# Side-chain swaps in a minibinder against the ScsC N-terminal domain protein

The starting design is an 89-residue minibinder whose two helices lie along a largely helical stretch of its target, a copper resistance protein ScsC N-terminal domain-containing protein from Enterobacteriaceae. Nothing here has been assayed: all structures and effects on binding are a model's predictions.

Target sequence: MFFIKHPFLVLTVFVTLTAPALSQAAEFTAEQKTEIGKIAEDYFIAHPEKMGEAISIYLANHPEFLVAASENLRQSQQAAAQKMKEMQDAAKKAQ

Starting design: NNKAKKKKLRRILKPIRGILEELIQETGDNIDEVEDNIEEAEEDIEKYGGSKPALEYLAFLYDMLEHLEDIYDVLVSQKKDVEKVIAKV

On binder helix 1, Ile12, Leu13, Ile16, Ile19 and Leu23 cover the target from Ala60 to Arg74. Binder Glu22 and Glu26 pair with target Arg74, and binder Glu40 and Asp44 with target Lys92. Helix 2 runs back alongside, gathering Tyr57, Phe60, Leu61 and Met64 around target Met84.

## D63M

The D63M mutant is predicted to bind more weakly than the starting design, which remains the current lead. Binder Asp63, on helix 2, has no persistent target contact, and the mutant cannot be placed reliably, so contacts do not explain the loss.

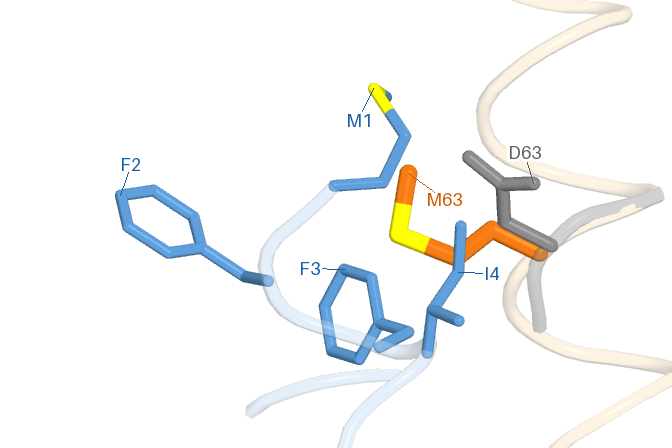
D63M overlaid on the earlier pose, with the old side chain gray, the new one orange and target Met1, Phe2, Phe3 and Ile4 blue. Dashes in these pictures mark polar contacts in a single prediction; only those that persist from model to model count as bonds in the text.

## I12G

With I12G, the design is predicted to bind far more tightly and becomes the current lead. Ile12 on binder helix 1 rests against target Ala60, which glycine only grazes. Binder Leu9 now meets target Ile57, while binder Asp44 loses its hydrogen bond to target Gln95. Removing the branched side chain may let the helix settle better against the target.

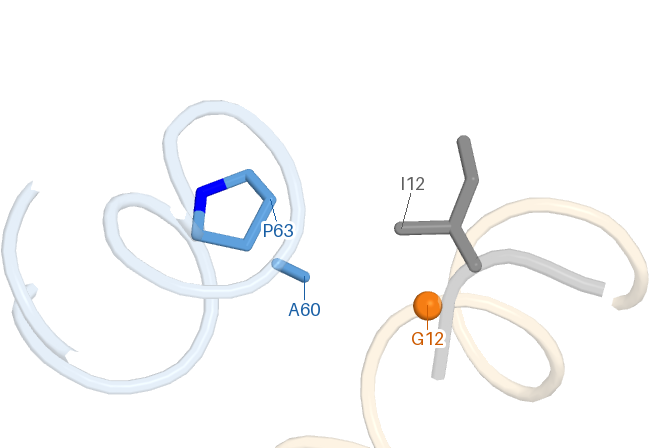
I12G beside target Ala60 and Pro63.

## M64W

M64W leaves predicted binding about the same and is not kept. Met64 on binder helix 2 touches target Ala80 and Met84, whereas tryptophan touches Gln77 and Ala80, apparently an even trade. Binder Gln78 also gains a hydrogen bond to the backbone of target Gly52.

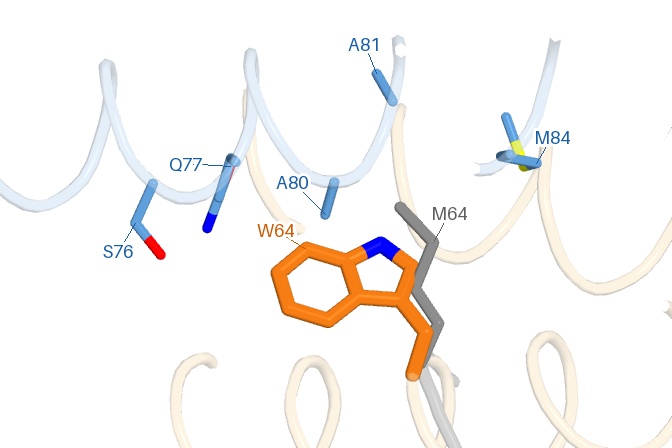
M64W among target Gln77, Ala80 and Met84.

## G12K

The G12K mutant is predicted to bind more tightly and takes over as the current lead. Lysine restores packing against target Ala60 and adds a hydrogen bond to target Asn61. Size alone therefore seems not to be isoleucine's drawback. An unbranched, flexible chain probably fits where one branched near the backbone does not, and lysine also favors a helix more than glycine does.

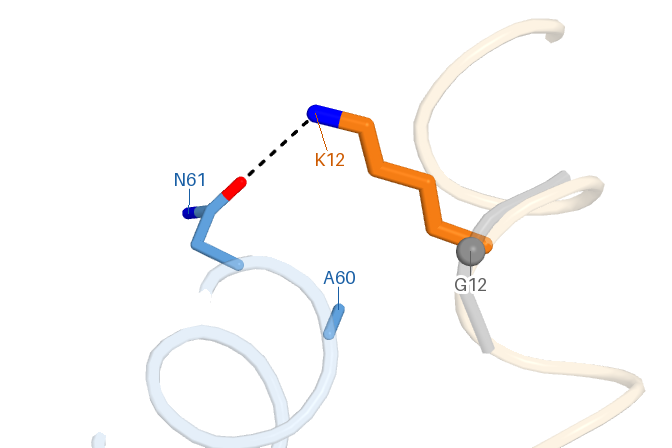
G12K with target Ala60 and Asn61.

## S51Q

S51Q makes little difference to predicted binding, so serine stays. In the binder's loop, glutamine turns a glancing contact with target Ala94 into a fuller one, perhaps too peripheral to matter.

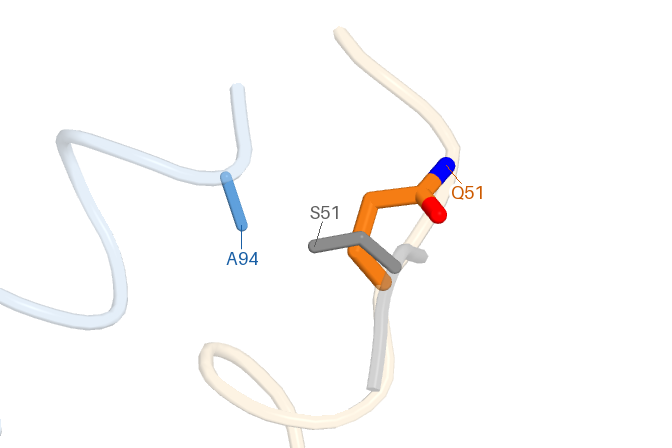
S51Q next to target Ala94.

## L23Y

The L23Y mutant is predicted to bind far more weakly and is dropped. Leu23 on binder helix 1 nestles among target Ser70, Leu73 and Arg74. Tyrosine keeps Ser70 and Arg74, even hydrogen-bonding to the latter, but loses Leu73. The new polar bond seems a poor substitute for a snug fit between leucines.

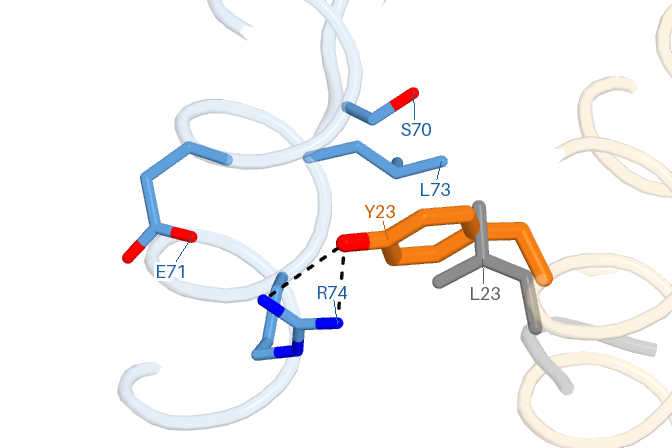
L23Y among target Ser70, Leu73 and Arg74.

## L9Y

With L9Y, the design is predicted to bind more weakly, so leucine is retained. Leu9 on binder helix 1 only brushes target Ile57 and Ala60 in the current lead, and tyrosine presses against both. However, binder Lys12 loses its hydrogen bond to target Asn61, and binder Leu20 leaves target Leu66. The ring may win its contacts by displacing the rest of the helix.

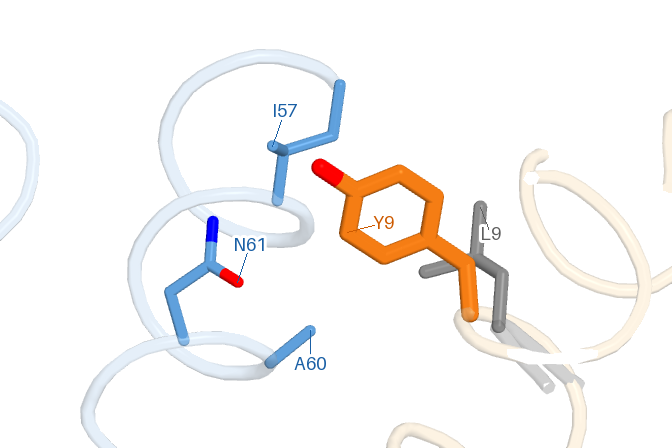
L9Y near target Ile57, Ala60 and Asn61, with the old binder overlaid on the new pose.

## L20Y

The L20Y mutant is predicted to bind more tightly and becomes the current lead, with Lys12 still in place. Leucine and tyrosine both lie against target Leu66 from binder helix 1. Elsewhere, binder Ile16 picks up target Ala60, and binder Val85 picks up target Ile57. The broader ring may seat both helices better on this nonpolar patch.

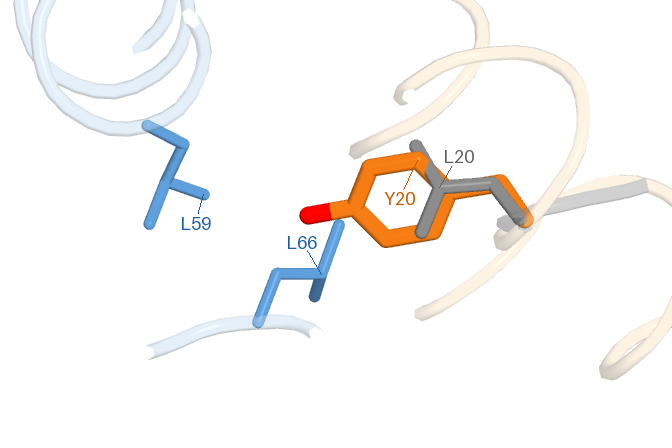
L20Y beside target Leu59 and Leu66.

## V82R

With V82R, the design is predicted to bind far more weakly, and the swap is discarded. Val82 on binder helix 2 makes a backbone hydrogen bond to target Ser56. The mutant has no dependable modelled placement, so the cause is uncertain, but a long, charged side chain may not fit where the chains come so close.

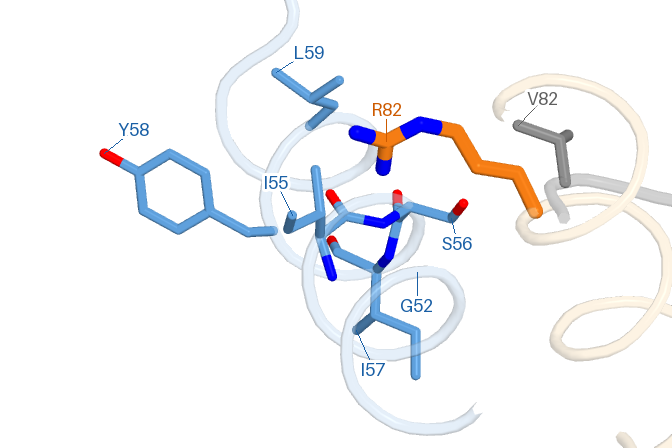
V82R overlaid on the earlier pose, near target Gly52, Ile55, Ser56 and Leu59.

## H67D

Predicted binding is essentially unchanged by H67D, which is not carried forward. His67 on binder helix 2 touches target Phe3, Ile4 and Lys5 in the starting design, but has no lasting partner in the current lead. Aspartate finds none either, and a new contact between binder Leu75 and target Leu73 brings no evident benefit.

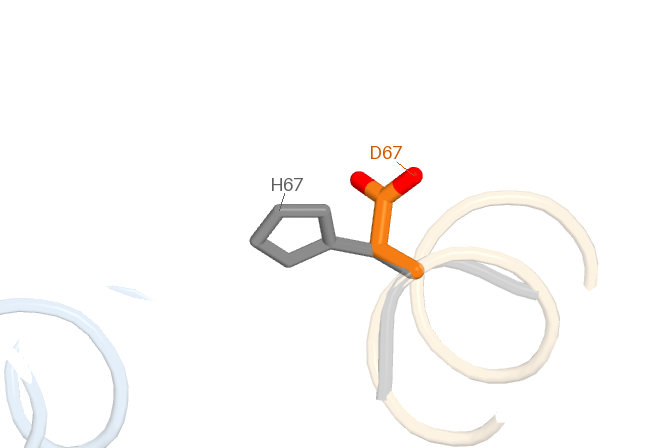
H67D, with no target residue near enough to draw.

## M64W with Lys12 and Tyr20

On this background, M64W is again predicted to bind about as tightly as the current lead, and methionine stays. Tryptophan once more keeps target Ala80 while exchanging target Met84 for Gln77, suggesting that either large nonpolar side chain serves.

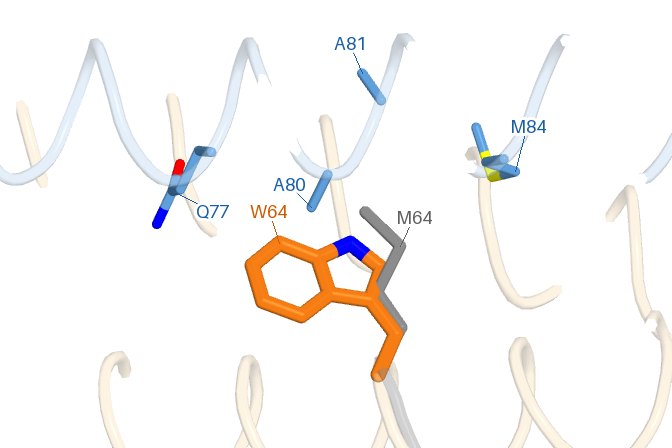
M64W with target Gln77, Ala80, Ala81 and Met84.

## D44N

D44N has no clear effect on predicted binding and is set aside. Asp44 on binder helix 1 forms a salt bridge with target Lys92 and touches target Gln95, whereas neutral asparagine merely skims Gln95. Binder Glu40 also loses its bridge to Lys92, while binder Leu75 gains target Leu73. Either the bridges contribute little or the new packing offsets them.

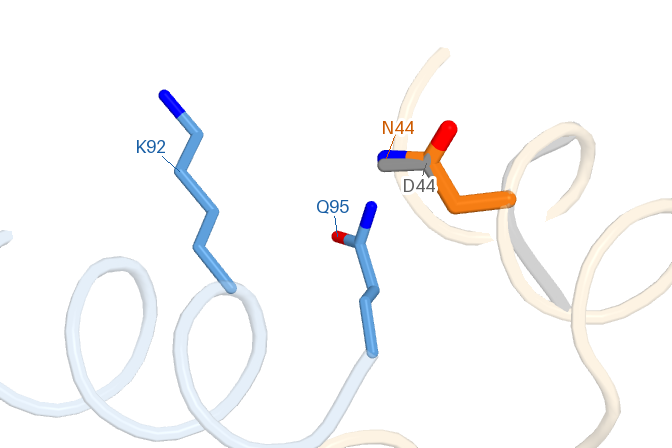
D44N near target Lys92 and Gln95.

## L68T

The L68T mutant is predicted to bind about as well as the current lead and is not adopted. Leu68 on binder helix 2 leans on target Gln77, while the shorter threonine holds no regular contact. Binder Tyr57 also loses its hydrogen bond to target Gln88, so neither interaction appears essential.

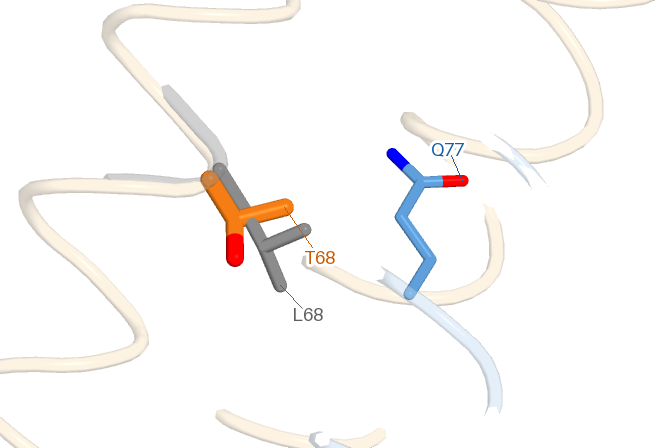
L68T beside target Gln77.

## Y48N

With Y48N, predicted binding holds level, and tyrosine is kept. Both side chains reach target Gln95 from the end of binder helix 1, so the ring seems dispensable. Binder Glu40 and Asp44 lose their bridges to target Lys92, and Asp44 its contact with Gln95, again suggesting that this end contributes little.

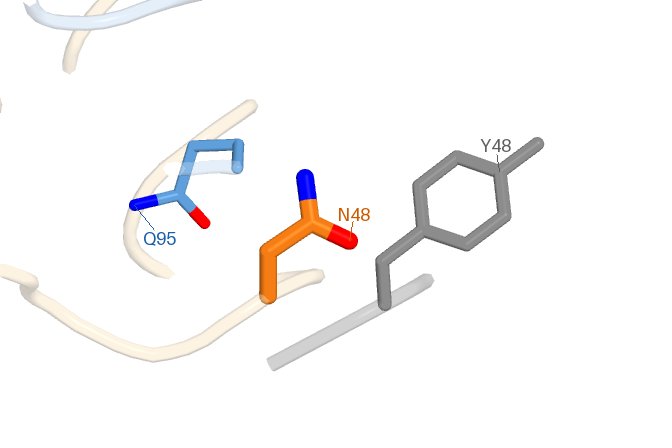
Y48N next to target Gln95.

## I16K

The I16K mutant is predicted to bind far more weakly and is rejected. Ile16 on binder helix 1 sits among target Leu59, Ala60, Pro63 and Leu66. The mutant's position on the target is unresolved, but burying a charge in this nonpolar hollow is a likely cost.

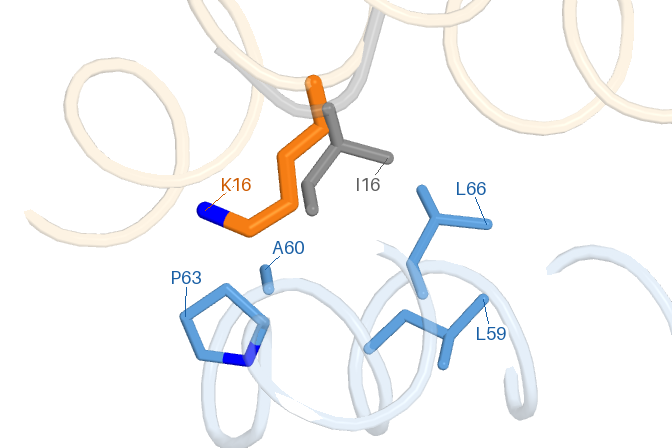
I16K overlaid on the earlier pose, among target Leu59, Ala60, Pro63 and Leu66.

## A54I

A54I leaves predicted binding much as it is, so alanine remains. Ala54 on binder helix 2 hardly reaches target Ala91, and isoleucine closes the gap. As with S51Q, extra packing near the target's C-terminal end seems to add little.

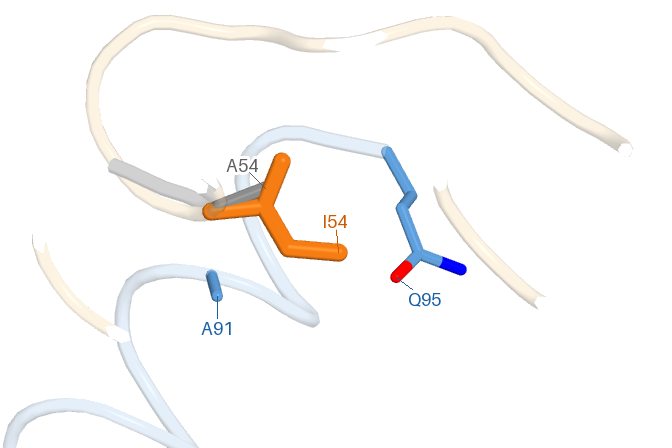
A54I near target Ala91 and Gln95.

## E26A

With E26A, the design is predicted to bind more weakly, and the current lead stands. Glu26 on binder helix 1 lies along target Arg74 and forms a salt bridge with it, while alanine only grazes target Gln77. Binder Tyr57 loses its hydrogen bond to target Gln88, and binder Phe60 gains contact with target Phe2. L68T sheds the same hydrogen bond without penalty, so losing Arg74 is the likelier cause.

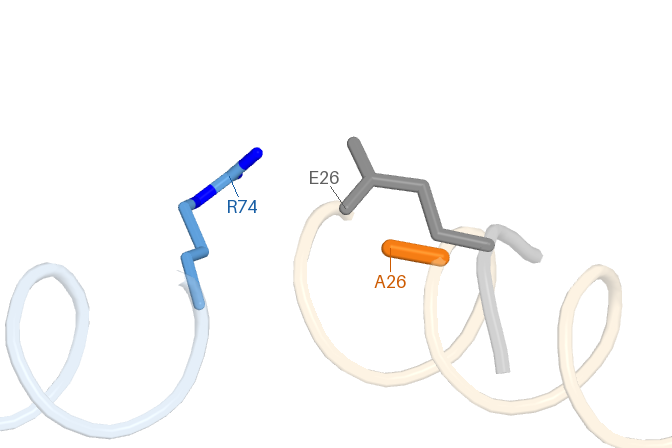
E26A beside target Arg74.

## I12K+L20Y and what the target wants

The best design in the series is I12K+L20Y, which is predicted to bind far more tightly than the start and has a confidently modelled interface.

Final design: NNKAKKKKLRRKLKPIRGIYEELIQETGDNIDEVEDNIEEAEEDIEKYGGSKPALEYLAFLYDMLEHLEDIYDVLVSQKKDVEKVIAKV

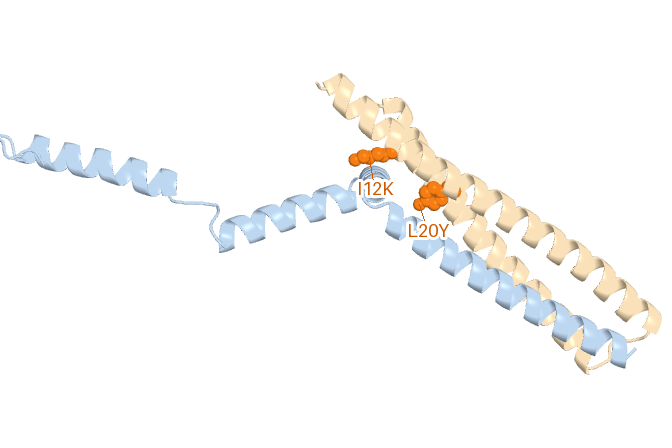
The final complex, with the target pale blue, the binder pale orange and the I12K+L20Y side chains as orange spheres.

The predictions favor a close nonpolar fit between binder helix 1 and the target from Leu59 to Leu73. On the binder, that means isoleucine at 16, leucine at 23 and tyrosine over leucine at 20. Polar partners flank this core: flexible binder Lys12 reaches target Asn61, and acidic binder Glu26 pairs with target Arg74.

On binder helix 2, Tyr57, Phe60 and Leu61 cover target Met84, though no swap tests them, and position 64 accepts methionine or tryptophan. Swaps facing target Ala91 through Gln95 make little predicted difference.

In the binder, the predictions argue against isoleucine at 12, lysine at 16, tyrosine at 9 or 23, arginine at 82 and removal of the acid at 26. They also favor aspartate over methionine at 63, for reasons the contacts leave open.